# Side-chain preferences of a minibinder against a phosphohydrolase

A tryptophan on one strand of the target, a phosphohydrolase from Alphaproteobacteria, lay against several segments of an 82-residue minibinder at once. All structures and binding outcomes here were computed predictions, not measurements.

Target sequence: MSSPSDGTAASDTATRRQPVPGAGMVVFRGDEVLLIKRGKPPYEGQWSLPGGKIEYGETAAEAALRELAEETGTTARIVGLIDVIDSIGLRETGQPGDWHYLLVDFAGVWTGGEPVPADDVTEAAFLPYDEAIARTQWDRTRDVIGRARKIVAALSAPQSVP

Starting binder sequence: QLEILSVEEIKKLIEKVYFQVGQENQETGIIKIDKMVDRIMEEIKPDLNEEEREEYFNYLEELIDEFAPEFAMQYFGLGDSQ

This is the structural model for those sequences.
Amino acid sequence: MSSPSDGTAASDTATRRQPVPGAGMVVFRGDEVLLIKRGKPPYEGQWSLPGGKIEYGETAAEAALRELAEETGTTARIVGLIDVIDSIGLRETGQPGDWHYLLVDFAGVWTGGEPVPADDVTEAAFLPYDEAIARTQWDRTRDVIGRARKIVAALSAPQSVP
Amino acid sequence: QLEILSVEEIKKLIEKVYFQVGQENQETGIIKIDKMVDRIMEEIKPDLNEEEREEYFNYLEELIDEFAPEFAMQYFGLGDSQ
Repeated sequence: MSSPSDGTAASDTATRRQPVPGAGMVVFRGDEVLLIKRGKPPYEGQWSLPGGKIEYGETAAEAALRELAEETGTTARIVGLIDVIDSIGLRETGQPGDWHYLLVDFAGVWTGGEPVPADDVTEAAFLPYDEAIARTQWDRTRDVIGRARKIVAALSAPQSVP
Repeated sequence: QLEILSVEEIKKLIEKVYFQVGQENQETGIIKIDKMVDRIMEEIKPDLNEEEREEYFNYLEELIDEFAPEFAMQYFGLGDSQ
């Protein structure tokens, strides 16, 4: 295909598209799970995990802990990596659409602070495990919370090694 | 543009279909945009000839590109659409 023709047609000031990395955390306090509720569309009224975009120069773990503090005022100790989750729009042609996100989710144990919602978060609360599961919308989020519970439970088992 | 539904009504359908297709594709995280359009067309069931249908399909793809990024960010809880 001709590169000069394509270059002319795409002369707008668009920046080269790159994946947008994020980090989040499932934080336990006993059998309670920390969830947040966002107050702006399109997320208004939905319960989710604390988290946000990874900033240049920080690790995924640092981003997860920073976002936790910014959104809820709480601190935690990371005890494991749960998963890396992708979201990629793909056209029939095999070309990417206009989004590519990835999220690194960690399991953590609460170490301090009472939840106080901040920024565009309207509620932040530790909820009993079953209630947290019932309030989340995505099967993937429920799966991540369940997997985090197993990681945390393994910390107290005789055969588990910290 | 064919005035079958308002942009706001289509945005609600895109959100619904993003959730459905996203749930079905959790293992890879790959969301096929043409599959989203097919689902939306099945919901609307527009009375269109073949040429109008192709035009509407392309229009829906454009709206998906415009709105789906924010729903993808909602899924991740990133709180920002930058």

That tryptophan was Trp99. The binder's short strand paired with the backbone of target Ile88 and Leu90, its first helix lay against target Gln137 to Arg140, and its third helix ran past Trp99 and Tyr101. Each design was compared with the baseline, the best binder up to that point. Substitutions were always in the binder.

## The helices around target Trp138

Design 1 combined Phe19 to Val, Glu70 to Ser and Tyr75 to Val. The predicted outcome was a large loss of affinity. In the first helix, Phe19 had packed against target Gln137 and Trp138, which valine only grazed. In the third, Val75 kept target Trp138 but lost Arg140, and Ser70 gave up target Pro42. Binder Gln23 and Gln26 also lost hydrogen bonds. Smaller side chains probably left this surface underfilled, although no single substitution could be blamed.

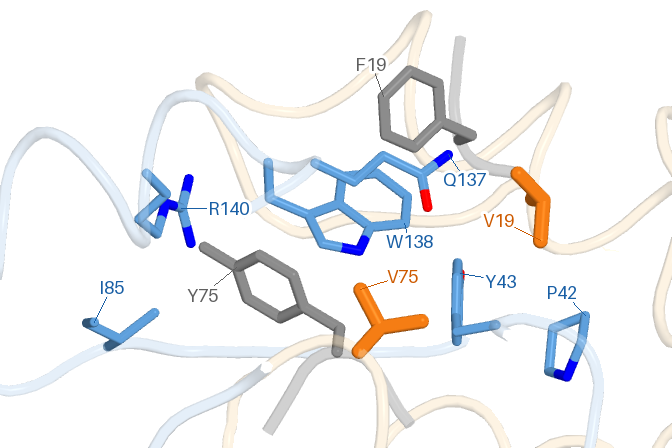
Tyr75 to Val and Phe19 to Val, with old side chains gray, new ones orange and target residues, including Gln137, Trp138 and Arg140, blue. These views use one predicted model apiece and draw its polar contacts as dashes; the description keeps to bonds found in a majority of the models.

## The tail and the helix contacts

Design 2 changed Asp80 to Asn and Gln82 to Asn in the C-terminal tail. Binding was predicted to be essentially unchanged. Position 80 traded a glancing contact with target Lys53 for one with Asp120, and position 82 had no steady partner before or after, so there was apparently little to lose.

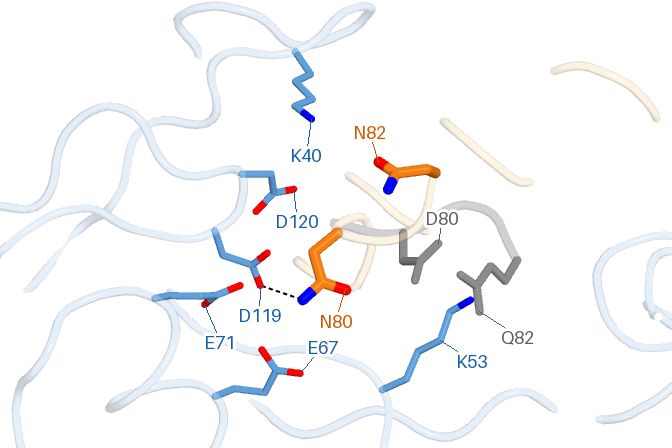
Asp80 to Asn and Gln82 to Asn, with target Lys40, Lys53, Asp119 and Asp120.

In design 3, Gln26 to Asp, Ala72 to Lys and Gln82 to Glu sharply reduced predicted binding. No reliable pose emerged. Ala72, in the third helix, had nestled against target Trp99 and Tyr101, where a long, charged lysine may not fit. Asp26 could also have been repelled by target Asp139, which Gln26 had touched.

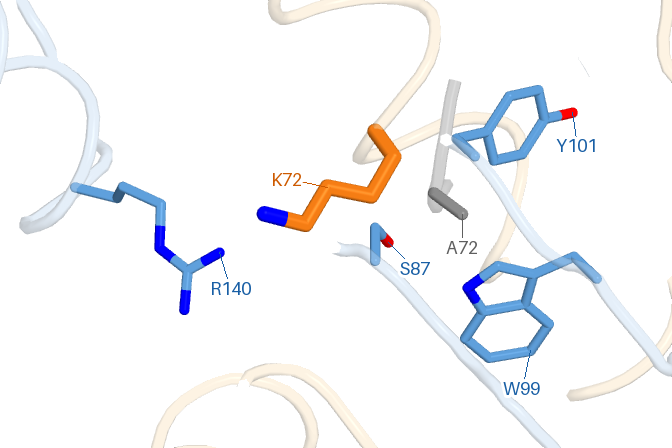
Ala72 to Lys, with target Ser87, Trp99, Tyr101 and Arg140.

For design 4, Tyr18 to Met with Gln26 to Tyr, the computed result was tighter binding. Met18 stayed against target Trp99 but gave up the tyrosine's Trp138 contact and hydrogen bond to Ser87. Tyr26 still packed on target Asp139 and Arg140, keeping the hydrogen bond from its own backbone but losing the one to Arg140's backbone. Binder Glu15 gained packing and hydrogen bonds with target Tyr43. A broader side chain at 26 or a reseated first helix might explain the gain. Both substitutions entered the baseline.

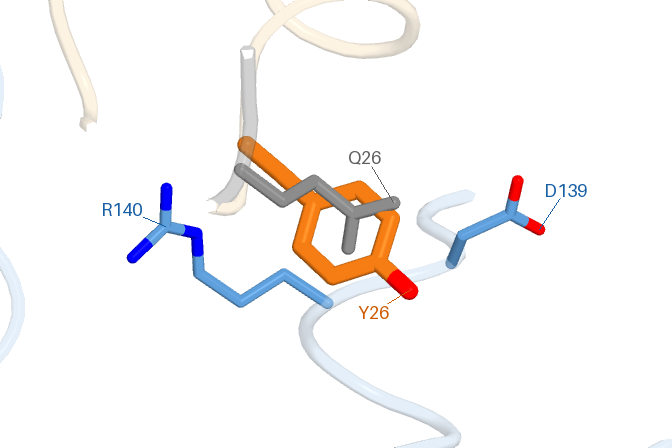
Gln26 to Tyr, with target Asp139 and Arg140.

Design 5, carrying Glu15 to His, Asp80 to Arg and Gln82 to Met, was a weaker predicted binder than the baseline. His15 still packed against and hydrogen-bonded to target Tyr43, but lost Pro42 and the backbone-mediated bonds of the glutamate. Arg80 reached target Asp120 and Met82 reached Lys53, while binder Leu78 lost Lys53. The new tail contacts apparently did not offset the losses.

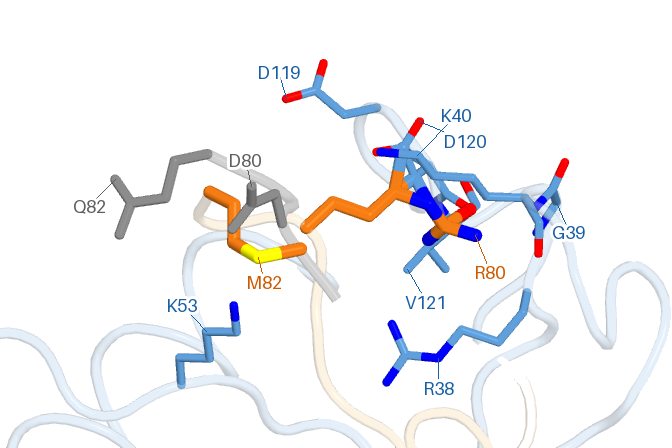
Asp80 to Arg and Gln82 to Met, with target Lys40, Lys53, Asp119 and Asp120.

With Met18 to Lys and Phe19 to Ser in design 6, the baseline remained by far the better predicted binder. The variant could not be placed with confidence. These first-helix residues had covered target Trp99, Gln137 and Trp138, and a charged side chain beside a small polar one would probably cover the indole rings poorly.

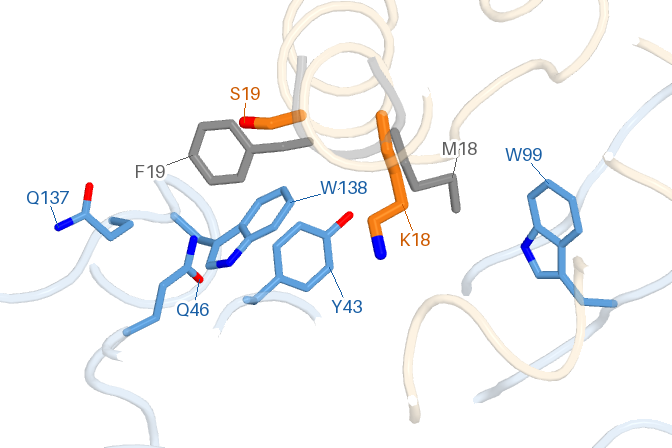
Met18 to Lys and Phe19 to Ser, laid onto the earlier design's pose, with target Trp99, Gln137 and Trp138.

Design 7 combined Tyr26 to Phe, Met73 to Ala and Gln82 to Asn. No appreciable change in affinity was predicted. Phe26 kept target Asp139 and Arg140 and added Asp143, though its backbone hydrogen bond lapsed, suggesting that the ring mattered more than the hydroxyl. Ala73, in the third helix, lost target Lys53 but kept Tyr101, and Asn82 only brushed target Lys40. The baseline was retained.

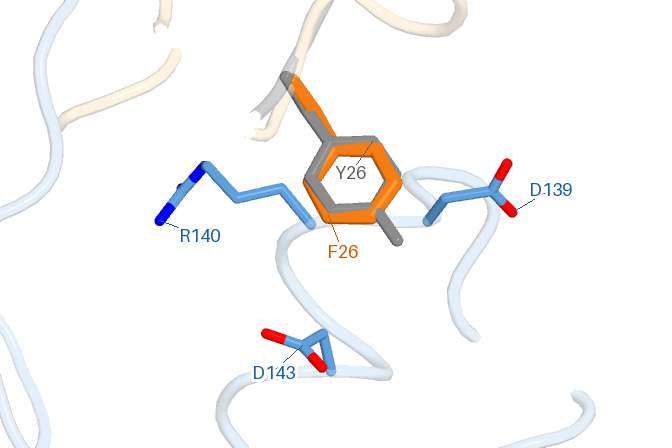
Tyr26 to Phe, with target Asp139, Arg140 and Asp143.

## The strand pairing and its flanks

Design 8 introduced Ile33 to Lys and Leu78 to Asn. Predicted binding was greatly weakened. Lys33, in the second helix, kept its backbone bond to target Leu90 but no longer packed on Leu90 or Trp99, instead forming a salt bridge with Asp98 close to the like-charged Arg91. Loop residue Leu78 had rested on target Gly22, Gly52, Lys53 and Tyr101, whereas Asn78 met only Val121. The pose shifted and binder Asp65 lost its salt bridge to target Arg91. Polar groups seemed poor replacements for this hydrophobic packing.

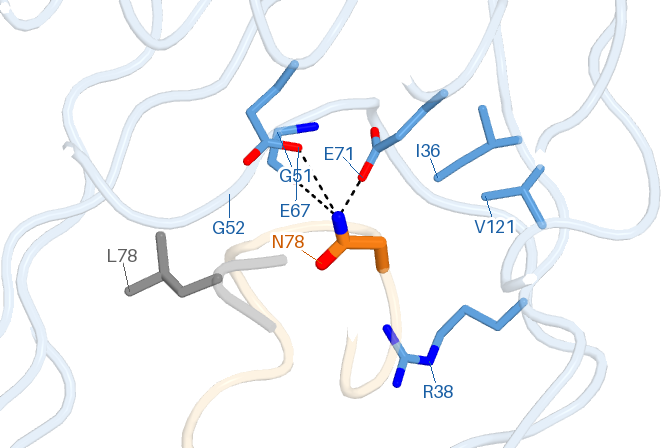
Leu78 to Asn, with the old binder laid onto the new pose and target Gly51, Gly52 and Val121.

In design 9, Asp34 to Lys, Gln74 to Trp and Ser81 to Asn greatly reduced predicted binding. No dependable pose was found. Asp34 had sat near the like-charged target Glu92, so lysine might have been expected to help. Tryptophan may have crowded target Pro42, which Gln74 had touched, and Ser81's hydrogen bond to target Glu67 may have been lost. The cause remained unresolved.

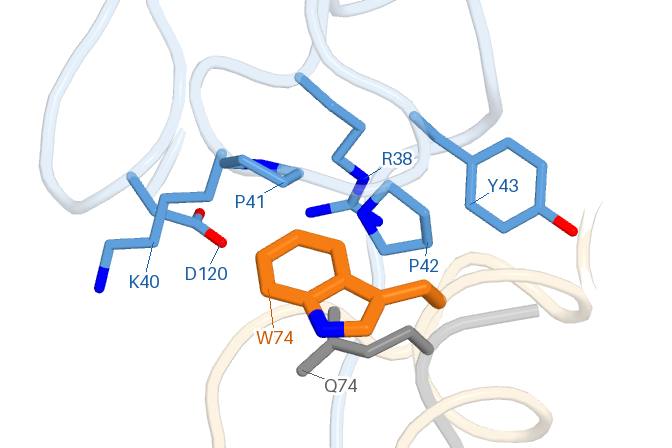
Gln74 to Trp, with target Arg38, Pro42 and Tyr43.

For design 10, Ile31 to Val, Phe57 to Gln and Tyr75 to Trp, computed binding was about the same. Val31 preserved the strand's backbone bonds to target Ile88 and Leu90 and its packing on Trp99, as suits another beta-branched residue. Trp75 stayed against target Trp138, and Gln57 lost only a marginal contact with target Glu92.

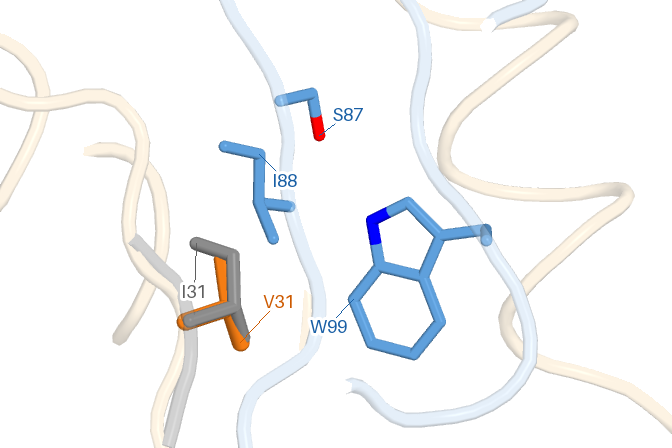
Ile31 to Val, with target Ser87, Ile88 and Trp99.

Design 11, pairing Ile31 to Val with Asp65 to Glu, was predicted to be roughly equivalent to the baseline. Val31 again kept its contacts. In the third helix, the longer Glu65 retained the salt bridge to target Arg91 and added packing on Arg91 and Gly97 and a hydrogen bond to the Asp98 backbone. It remained near Asp98's negative charge, and either acid appeared adequate.

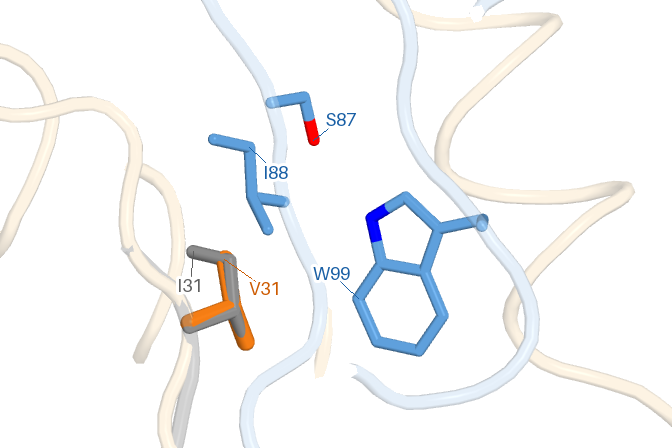
Ile31 to Val, shown beside target Ser87, Ile88 and Trp99.

With Ile30 to Arg and Gln74 to His, design 12 approximately matched the baseline in predicted binding. Arg30 still packed on target Leu90, presumably through its aliphatic stem. His74 kept target Pro42 and added packing and a hydrogen bond with Arg38, without evident benefit.

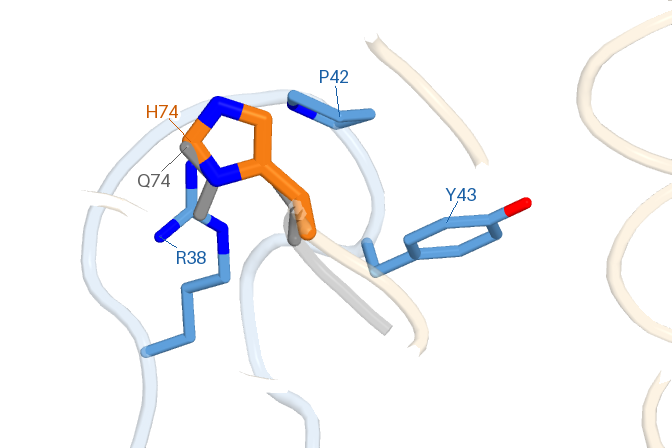
Gln74 to His, with target Arg38, Pro42 and Tyr43.

Design 13 combined Asn25 to Arg, Ile30 to Leu and Asp34 to Ser. Predicted affinity was little changed. The pose shifted, and Leu30 packed on target Ile88 instead of Leu90. Arg25 lost a faint contact with target Arg140, and Ser34 removed the charge beside target Glu92. Gains elsewhere, such as binder Met36 on target Trp99, may have balanced losses, such as binder Pro69's bond to target Tyr101. None of these near-neutral designs replaced the baseline.

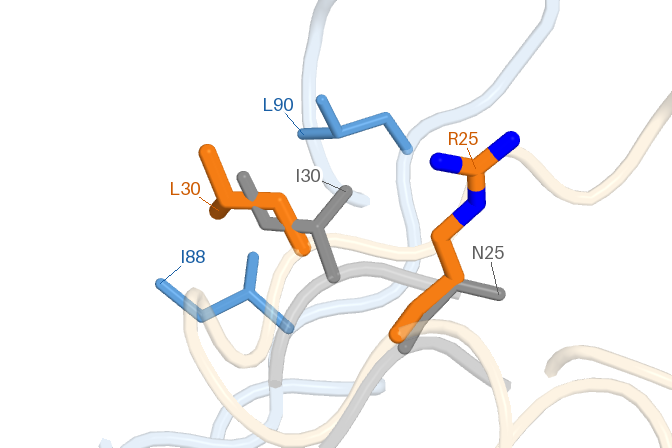
Ile30 to Leu and Asn25 to Arg, with target Ile88 and Leu90.

## The first helix at target Tyr43 and Asp139

Design 14 introduced Gln23 to His and Gln74 to Met. Predicted binding was weakened. Gln23 had hydrogen-bonded to the backbone of target Gln137 and Asp139 and packed on Trp138 and Asp139, but His23 kept only the Asp139 packing. Met74 broadened its contacts to target Arg38 and Tyr43, so the missing amide at 23 was the likelier cause.

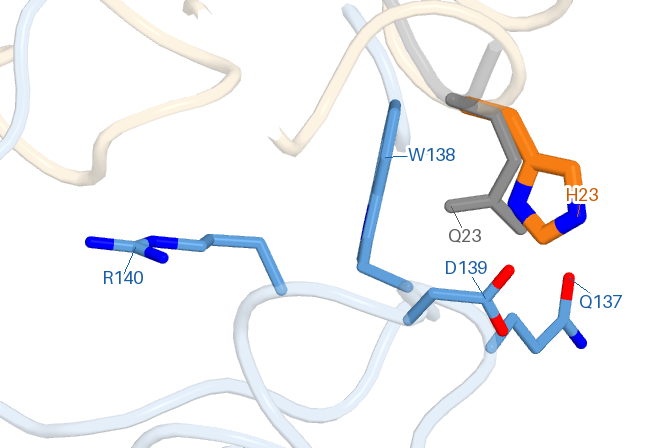
Gln23 to His, with target Gln137, Trp138, Asp139 and Arg140.

In design 15, Glu15 to His, Asp34 to Val and Phe57 to Met strongly reduced predicted binding. The pose was too uncertain to read. Glu15 had engaged target Pro42 and Tyr43, while Asp34 had touched target Glu92 and Phe57 had only skimmed it. Both His15 designs fared poorly, which cast suspicion on histidine without isolating it.

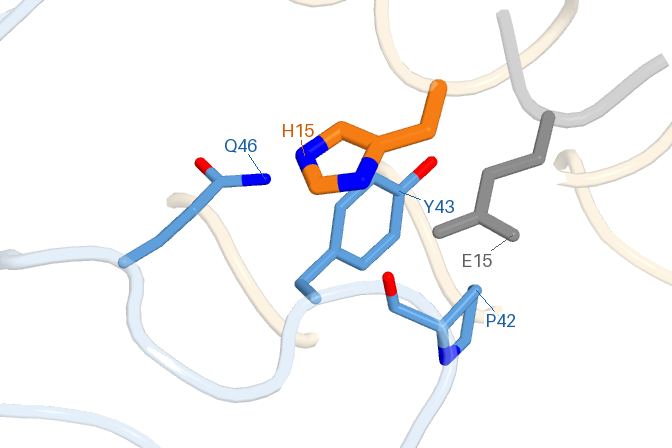
Glu15 to His, with target Pro42, Tyr43 and Gln46.

For design 16, Gln23 to Asn with Glu27 to Lys, tighter binding was computed. The shorter Asn23 lost the bond to target Gln137, kept its packing on Trp138 and Asp139, and hydrogen-bonded to both the backbone and side chain of Asp139. Glu27 had grazed target Arg140, and Lys27 had no steady partner. The amide's fit offered the more direct explanation, though a charge effect was not excluded. Both substitutions were carried forward.

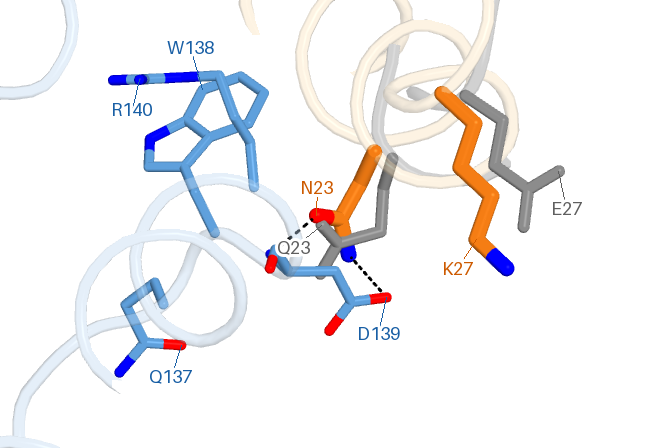
Gln23 to Asn and Glu27 to Lys, with target Gln137, Trp138, Asp139 and Arg140.

## The end of the third helix

Design 17, with Met73 to Ala and Asp80 to Ser, was predicted to bind about as well as the baseline. Alanine still reached target Tyr101. Ser80 gave up a salt bridge to target Lys53 that Asp80 had formed in this baseline, suggesting that the pairing contributed little. Neither substitution was kept.

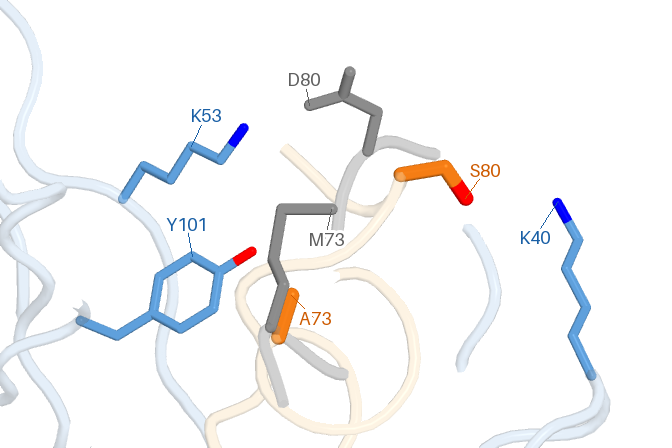
Asp80 to Ser and Met73 to Ala, with target Lys40, Lys53 and Tyr101.

With Met73 to Ala, Phe76 to Met and Gln82 to Asn, design 18 outperformed the baseline in predicted binding. Met76 kept the phenylalanine's contacts with target Ile85, Asp86, Ser87, Tyr101, Leu102 and Leu103, losing only Arg140. Ala73 stayed on target Tyr101 and Asn82 remained free. Both had appeared in neutral designs, which pointed to Met76, although it was never tested alone. Its flexibility may suit these strands, but the contact pattern did not explain the gain. All three substitutions were kept.

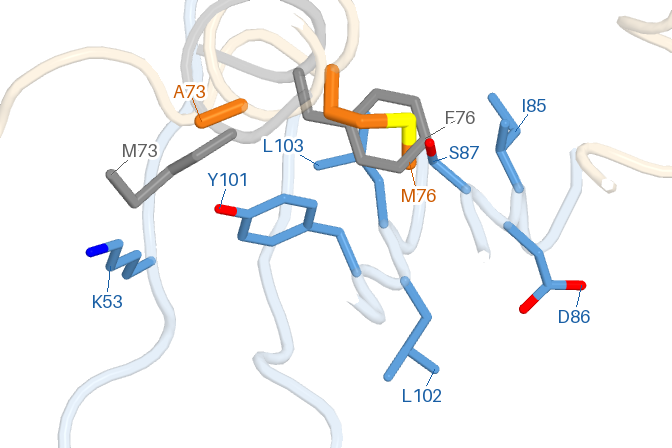
Phe76 to Met and Met73 to Ala, with target Ile85, Ser87, Tyr101 and Leu103.

## What the target favored

Design 18 was the best overall, with a confidently modelled interface and far stronger predicted binding than the start. It carried Met18, Asn23, Tyr26, Lys27, Ala73, Met76 and Asn82.

Final binder sequence: QLEILSVEEIKKLIEKVMFQVGNENYKTGIIKIDKMVDRIMEEIKPDLNEEEREEYFNYLEELIDEFAPEFAAQYMGLGDSN

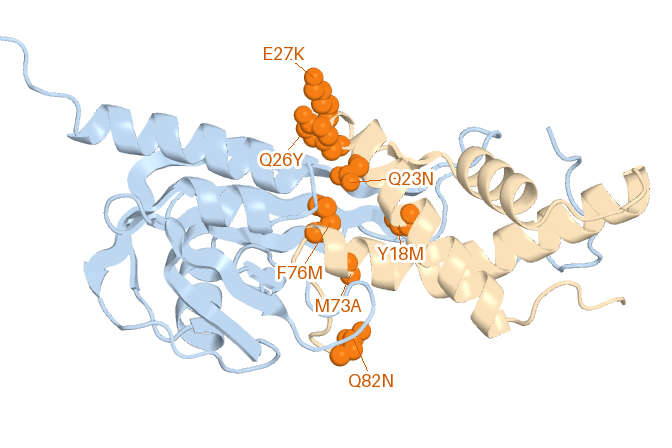
The final complex, with the target pale blue, the binder pale orange and side chains that differ from the start as orange spheres.

The predictions favored nonpolar cover for target Trp99 from binder Met18, Ile or Val31, Ile33 and the small Ala72, alongside backbone pairing with target Ile88 and Leu90. They also favored Met76 against the target's strands, Leu78 near target Gly52, and aromatic residues at 19 and 75 beside target Trp138. At target Asp139 and Arg140, the preferred arrangement was an amide at 23, asparagine in the best design, with an aromatic ring at 26. Binder Glu15 suited target Tyr43, and either acid at 65 paired with target Arg91.

Binder positions 30, 73, 80 and 82 accepted varied side chains, and extra contacts alone did not reliably improve predicted binding. The predictions argued against lysine at 18, 33 or 72, small residues at 19 or 75, asparagine at 78, and histidine at 15 or 23. Each of these warnings came from combined substitutions and so remained an inference.